Antibody Fv designs against L-dopachrome isomerase from Galdieria

Target sequence: MPALIVTTNAFFTDEVLKQLLPQLSKNVAEALGKPEHYMCVGVTKATMIFGGSDEPCAFTTLSSIGSISRKSNEKVSAVVCDLLQKYLKVSPSRTYIQFTDSPPENFGHNSSTF

Starting heavy chain (HC) and light chain (LC), each numbered sequentially: VH: EVQLVESGGGLVQPGGSLRLSCAASGFTLSRYDMHWVRQAPGKGLEWVGAIFYINGLKNYADSVKGRFTISADTSKNTAYLQMNSLRAEDTAVYYCARGRMIGDKIKIDYWGQGTLVTVSS VL: DIQMTQSPSSLSASVGDRVTITCRASQVVHNYLAWYQQKPGKAPKLLIYAADNLQSGVPSRFSGSGSGTDFTLTISSLQPEDFATYYCQQLYDASSTFGQGTKVEIK

Folding the sequences together gives this model.
């Protein structure tokens, strides 16, 4: 049950998102070893600074039932950083990713939990 | 007790249409994935399609895409397989089966007994 | 689509034999792999899910192993009721696929 939300101050158009969102969904699910049809992905815009600078940056959160480990997280970090750099022009050095391993009871869906 | 009962099979001419029903009891259909799997006489299992409860996604095997439609009626606790433009190679026993998640694991744990569809001139 | 290839297509064995059946995926499916038993005129019965998890009510002589692309179903001591056809299925892709089946017959 993976969910990934990217928050960024980078400029983007709807056309860029139509390309970026499918790529995030596919490649992050693959890096986690999870079926893509359970993947939820979002990109939001916010006013942000990173290290005192308003140059393009991102804060990304990934929540998943399982598949959160050093090895898996490094794969996801590489994939996310590559895609955010390609589509949003956000440097990997200005991208934070927070990983959360959720037990099923802490992940809600369809008016219930997993 | 969990039960799945298929119905609506029969003899149909090529190019015809047929709707199969899968009546579920002992569980709420809308909280589970529902799969359709077919088996031609003397052949192996072939996945036909599914409706995934997580997001309502429907997906189909290439061999039936555009001709078959999966739906569900939650008020009747019943899933359906609408089959259009039927061909001889669609002749098979059609099963419905319940899919579920346990944590991050997927299983298809209960199957109906199947209904025979024969497509013949 | 992810192709699932079973080996062997059929085998003959005696009661008490250790039987292994393999399943190979054309792409990585991680652990999203199930094994089923089917007897003539009956619906398939789930044996193993998520590669190595024994379904409730299935005898402990059945076990699954493997991950990624290569998977094995093992029957440690074949019983008379185990003569059937066995199928693997990948559930990683939204378009699921079955192996072609392995028929286990009495020698």
């Amino acid at each position: 049950m993976p969910a990934l939300i990217v928050t960024t101050n980078a400029f983007f158009t709807d056309e860029v998102l139509k390309q970026l969102l499918p790529q995030l969904s596919k490649n992050v699910a693959e890096a986690l070893g999870k079926p893509e049809h359970y993947m939820c992905v979002g990109v939001t815009k916010a006013t942000m600074i990173f290290g005192g600078s308003d140059e393009p940056c991102a804060f990304t959160t990934l929540s998943s039932i399982g598949s959160i480990s050093r090895k898996s997280n490094e794969k996801v970090s590489a994939v996310v950083c590559d895609l955010l750099q390609k589509y949003l022009k956000v440097s990997p050095s200005r991208t934070y990713i927070q990983f959360t391993d959720s037990p099923p009871e802490n992940f809600g869906h369809n008016s219930s939990t997993f | 007790e969990v039960q799945l009962v298929e119905s609506g099979g029969g003899l149909v001419q090529p190019g015809g249409s047929l709707r199969l029903s899968c009546a579920a009891s002992g569980f709420t259909l809308s909280r589970y994935d529902m799969h359709w799997v077919r088996q031609a006489p003397g052949k192996g299992l072939e996945w036909v399609g599914a409706i995934f409860y997580i997001n309502g996604l429907k997906n189909y095997a290439d061999s039936v895409k555009g001709r078959f439609t999966i739906s569900a009626d939650t008020s009747k606790n019943t899933a359906y397989l609408q089959m259009n433009s039927l061909r001889a190679e669609d002749t098979a026993v059609y099963y419905c089966a319940r899919g579920r998640m346990i944590g991050d694991k997927i299983k298809i744990d209960y199957w109906g007994q199947g209904t025979l569809v024969t497509v013949s001139s | 689509d992810i192709q699932m290839t079973q080996s062997p297509s059929s085998l003959s064995a005696s009661v008490g034999d250790r039987v292994t059946i393999t399943c190979r995926a054309s792409q990585v499916v991680h652990n999203y792999l199930a094994w089923y038993q089917q007897k003539p005129g009956k619906a398939p019965k789930l044996l193993i899910y998520a590669a190595d998890n024994l379904q409730s009510g299935v005898p402990s002589r059945f076990s699954g192993s493997g991950s990624g692309t290569d998977f094995t179903l093992t029957i440690s001591s074949l019983q008379p009721e185990d003569f059937a056809t066995y199928y693997c299925q990948q559930l990683y892709d939204a378009s699921s696929t079955f192996g072609q089946g392995t028929k286990v017959e009495i020698k």

All structures and effects on binding here were computed, not measured.

Trial 1 made HC D33->N/F52->Y in the starting design, the first template. D33 had hydrogen-bonded to target Y38, and F52 had rested against target H37. The swap left an about equally good predicted binder, and the template stayed. Both contacts survived, suggesting that the hydrogen bond needed no charge and the added hydroxyl offered little.

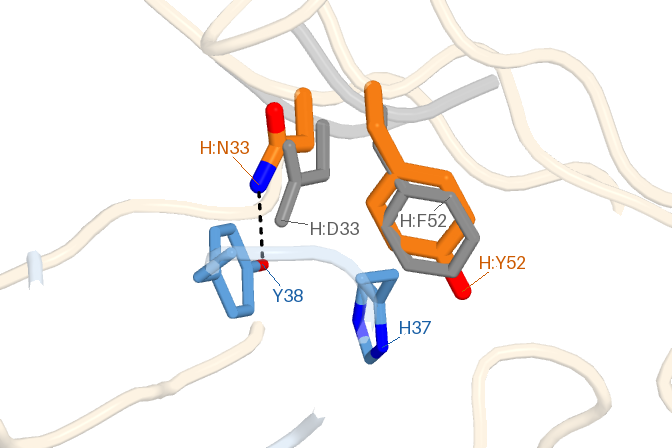
HC D33->N/F52->Y beside target H37 and Y38, with old side chains gray, new ones orange and target residues blue. Throughout, dashed lines are the polar contacts of just the one model drawn; the description keeps to bonds found in a majority of the models.

Trial 2 made LC L91->F/Y92->S. L91 had grazed target P35, while Y92 had covered target G33, K34 and P35 and hydrogen-bonded to the K34 backbone. Predicted binding strength shrank sharply, and the edits were dropped. No reliable pose emerged. Serine probably could not replace the ring's broad surface, though crowding by F91 was also possible.

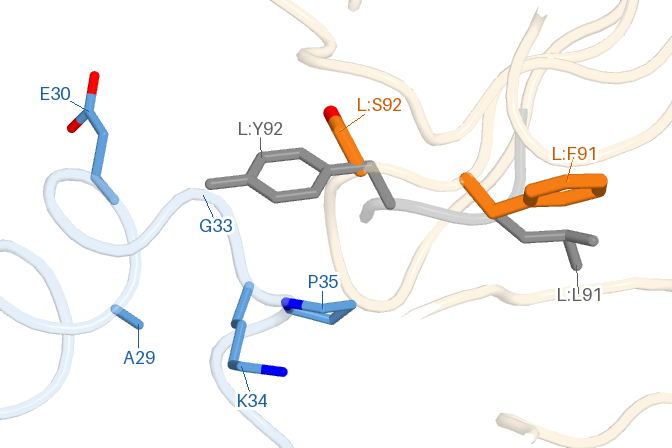
LC L91->F/Y92->S with target A29, E30, G33, K34 and P35.

Trial 3 combined HC D104->T with LC L91->T. D104 had formed a salt bridge with target K34, and L91 had only brushed target P35. Introducing the pair greatly lowered predicted binding, so neither was kept. The binder's placement became uncertain, plausibly because threonine lacks the charge to pair with lysine.

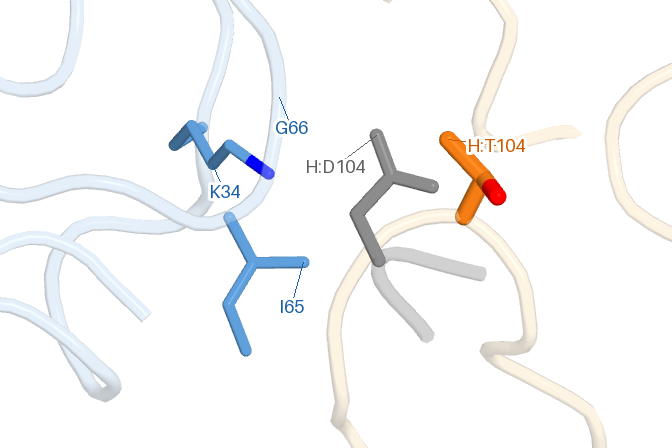
HC D104->T laid onto the template's pose, with target K34, I65 and G66.

Trial 4 evaluated LC D52->S, where the aspartate had no steady target contact. The result was predicted to bind about as tightly as the template, which was retained. Serine made no lasting contact either, as expected away from the interface.

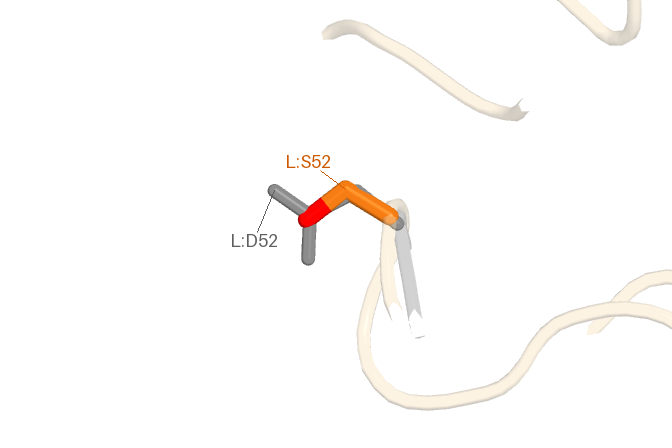
LC D52->S, with no target residue close enough to draw.

Trial 5 paired HC M101->Y with LC H30->F. M101 had lain against target M1 and Y38, and H30 against target G33. Following these edits, the binder was predicted to bind more strongly and became the template. Both rings kept those partners, HC I54 reached target M1, and HC D33 lost its hydrogen bond to target Y38. Tyrosine may have filled its hydrophobic site better, or phenylalanine may have suited the exposed surface at glycine, but their shares could not be separated.

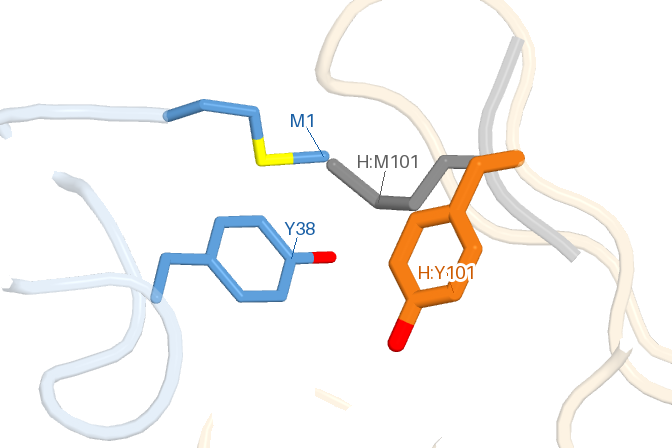
HC M101->Y with target M1 and Y38.

Trial 6 made HC D104->S and LC Y92->E. Both old residues had held target K34, D104 by its salt bridge and Y92 by packing and a hydrogen bond to the backbone; Y92 also touched target P35. Swapped into the template, the pair severely impaired predicted binding and was discarded. The model found no convincing pose, so a new acid nearby apparently could not make up for losing both aspartate and ring.

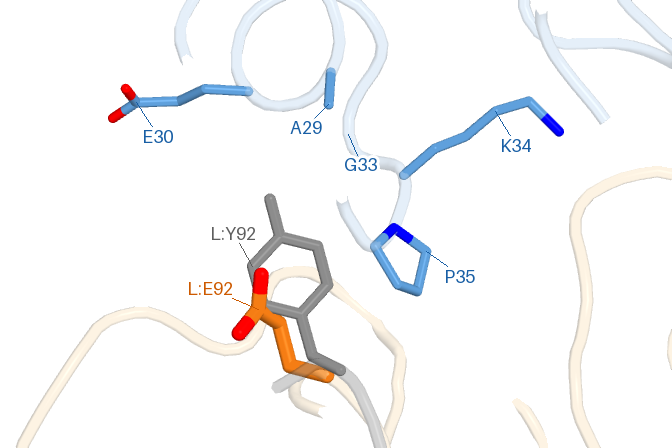
LC Y92->E with target A29, E30, G33, K34 and P35.

Trial 7 combined HC I54->S with LC Y92->H. I54 had nestled among target M1, Y38 and F114, its backbone hydrogen-bonded to target H109, while Y92 had gripped target K34 and P35. The swap gave a much weaker predicted binder and was not kept. S54 retained only Y38 and the backbone bond, and H92 only P35. HC Y53 also lost target H109. New contacts from HC S30, Y101 and D104 to target N110, F114 and I65, respectively, apparently could not offset the lost packing.

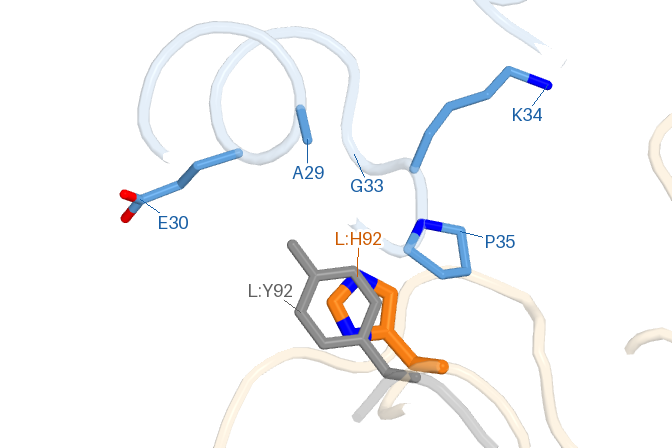
LC Y92->H with target A29, E30, G33, K34 and P35.

Trial 8 made HC Y53->I/N55->P. Y53 had leaned on target H109 and N110, and N55 had hydrogen-bonded to the backbone of target H37. Predicted binding strength grew, and this variant became the template. P55 packed against H37, while I53 touched H109 and took over the backbone hydrogen bond to it from HC I54. The HC S30 backbone gained a bond to N110. Proline may have stiffened the loop in a favorable shape, though neither edit was tested alone.

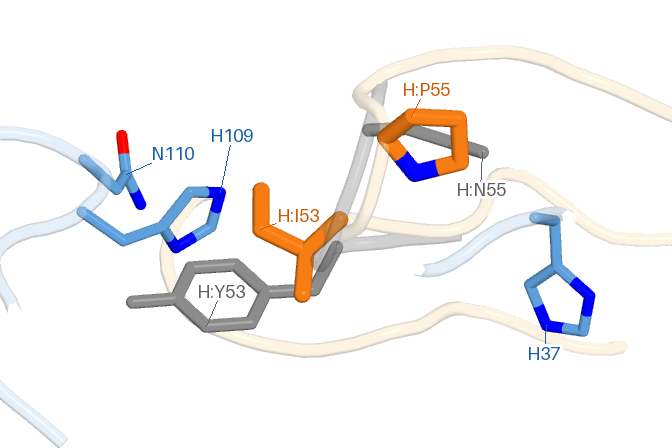
HC Y53->I/N55->P with target H37, H109 and N110.

Trial 9 paired HC D104->N, at the salt bridge to target K34, with LC F30->E, where the ring had covered target G33. Introducing them lowered predicted binding steeply, and the template stood. No dependable pose remained. Removing the bridging charge could have hurt, as could placing an acid near target E30.

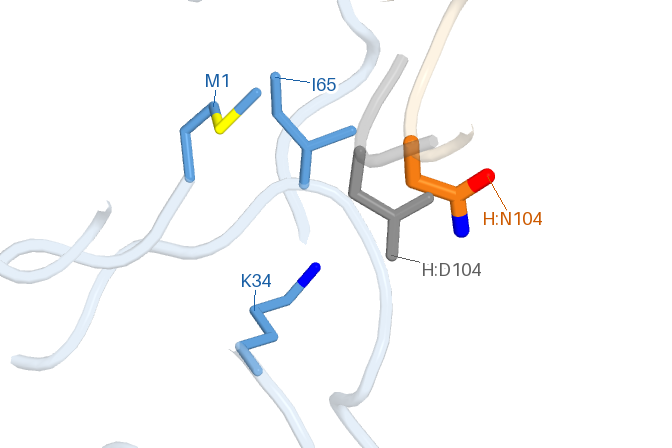
HC D104->N laid onto the template's pose, with target M1, K34 and I65.

Trial 10 evaluated HC I54->V, where isoleucine had contacted target M1, Y38, H109 and F114. The result was a tighter predicted binder and became the template. Valine kept all these partners, so the contacts did not explain the gain. A smaller but still hydrophobic side chain may simply have fitted more comfortably.

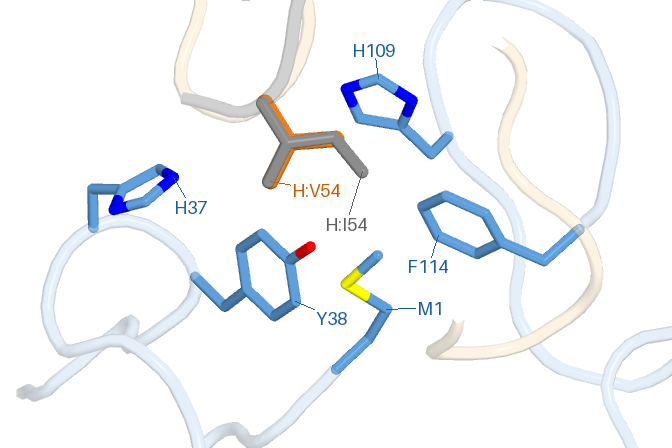
HC I54->V with target M1, H37, Y38, H109 and F114.

Trial 11 made LC F30->L/Y92->N. F30 had sat over target G33, and Y92 over target K34 and P35. Following these edits, the binder was expected to bind far more weakly, and both were dropped. It could not be placed with confidence, perhaps because this stretch of the target had lost both flat rings at once.

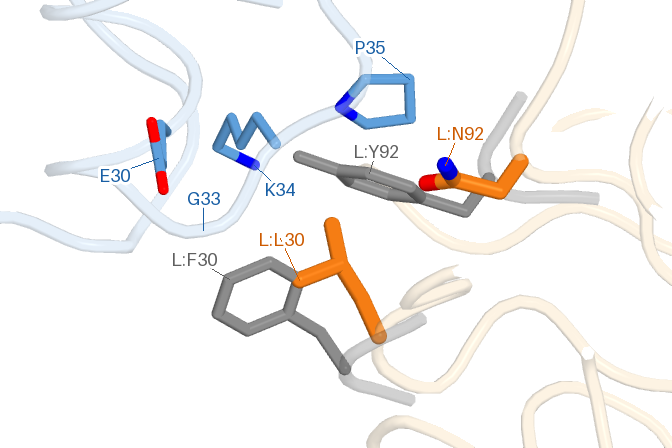
LC F30->L/Y92->N with target E30, G33, K34 and P35.

Trial 12 made HC F52->A/D104->N. F52 had packed against target H37, and D104 had bridged to target K34 and touched target I65. In the template, the pair impaired predicted binding and was set aside. A52 made no steady contact, and N104 only skimmed target K34, Y38 and I65. Either loss could have been responsible. The milder drop suggested that the same D104 edit was not the whole cause in trial 9, although the templates differed.

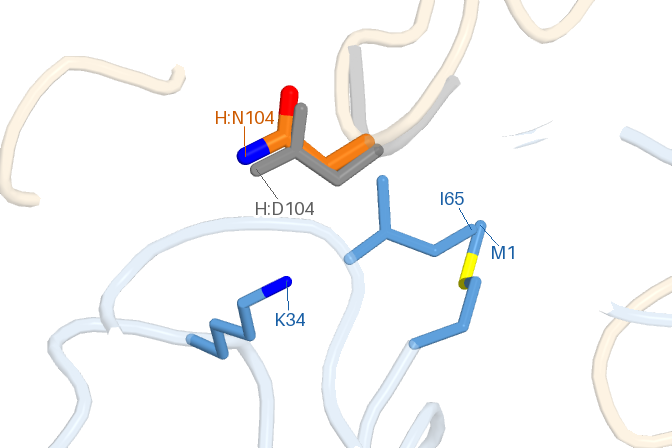
HC D104->N with target M1, K34 and I65.

Trial 13 made HC S30->D/I53->G. Their backbones had hydrogen-bonded to target N110 and H109, respectively, and I53 had also packed on H109. The swap left a far weaker predicted binder and was not adopted. D30 kept its bond, but G53 lost contact, and HC V54 came away from target M1, Y38 and H109. New contacts from HC R31 to N110, and from HC D33 and I106 to Y38, did not compensate. Glycine may have loosened the loop, though the added charge could have contributed.

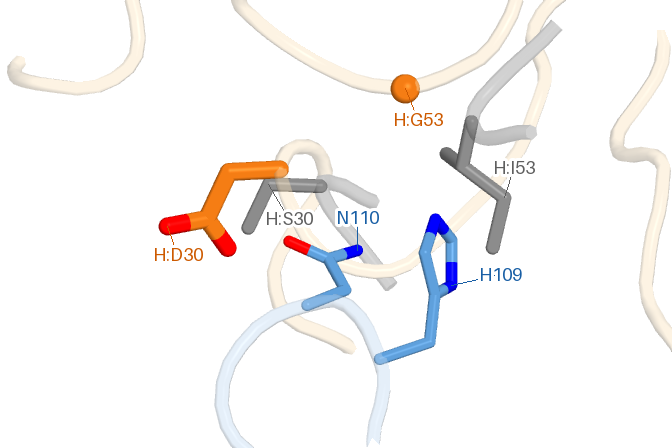
HC S30->D/I53->G with target H109 and N110.

Trial 14 made LC F30->I, replacing the ring over target G33. Predicted binding strength shrank, and phenylalanine stayed. Isoleucine still touched G33, but a branched side chain probably covered this flat spot less well than a ring.

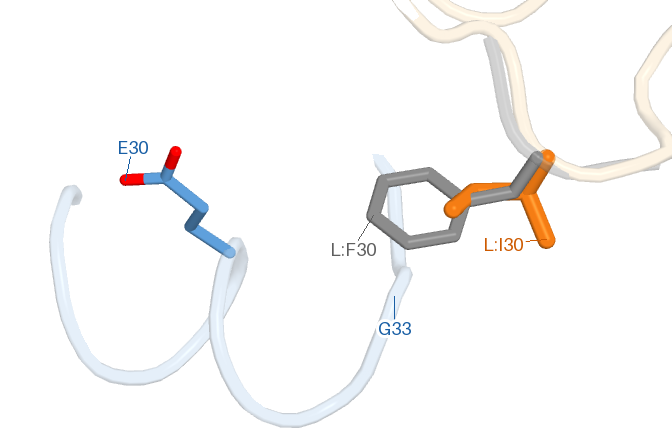
LC F30->I with target E30 and G33.

Trial 15 made HC I53->A, where isoleucine had packed on target H109 and bonded to it through the backbone. Introducing alanine left predicted binding roughly intact, and the template was unchanged. The backbone bond survived, while the packing disappeared, as did contacts from HC R31 to target N110 and LC Y32 to target Y38. Backbone geometry therefore seemed to matter more here than side chain bulk.

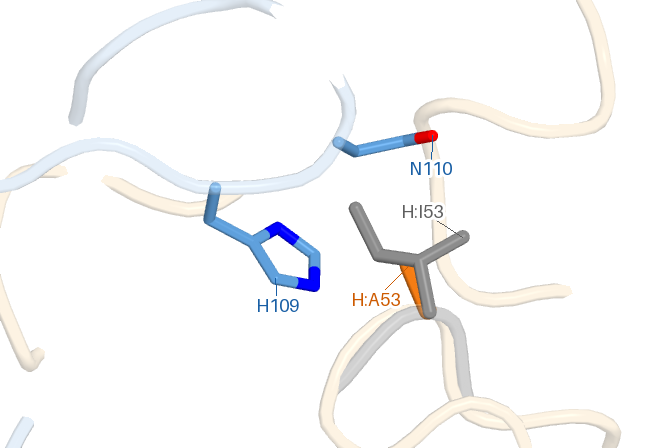
HC I53->A with target H109 and N110.

The best design came from trial 10 and carried HC Y53->I/I54->V/N55->P/M101->Y and LC H30->F. It had a confidently modelled interface and was predicted to bind far better than the start.

Final sequences: VH: EVQLVESGGGLVQPGGSLRLSCAASGFTLSRYDMHWVRQAPGKGLEWVGAIFIVPGLKNYADSVKGRFTISADTSKNTAYLQMNSLRAEDTAVYYCARGRYIGDKIKIDYWGQGTLVTVSS VL: DIQMTQSPSSLSASVGDRVTITCRASQVVFNYLAWYQQKPGKAPKLLIYAADNLQSGVPSRFSGSGSGTDFTLTISSLQPEDFATYYCQQLYDASSTFGQGTKVEIK

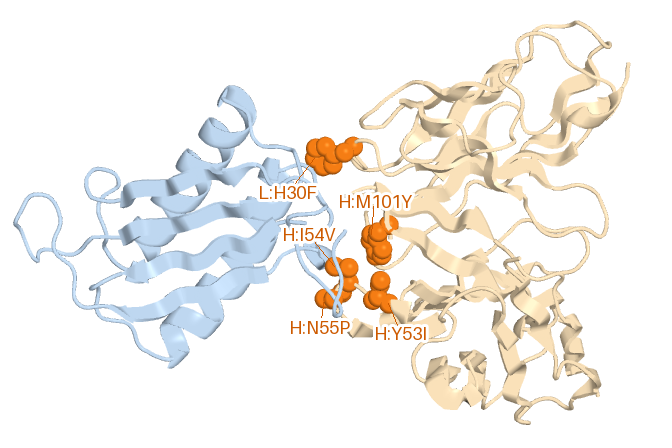
The final complex, with the target pale blue, the binder pale orange and side chains that differ from the start as orange spheres.

Against this target, the predictions favored hydrophobic cover for the patch around target M1, Y38 and F114, supplied by a compact valine at HC 54 and a tyrosine at HC 101. HC F52, HC P55 and LC A94 surrounded target H37. Target H109 and N110 were held largely through backbone hydrogen bonds from HC 53, 30 and 31, with isoleucine or alanine serving at HC 53. Along target G33, K34 and P35, the predictions favored aromatic rings at LC 30, 32 and 92, plus an acid at HC 104 to meet the lysine.

They disfavored non-aromatic residues at LC 30, replacing LC Y92, neutralizing HC D104, and putting alanine at HC 52, glycine at HC 53 or serine at HC 54. Only the LC 30 preference was tested by a lone edit, so the other warnings were less certain.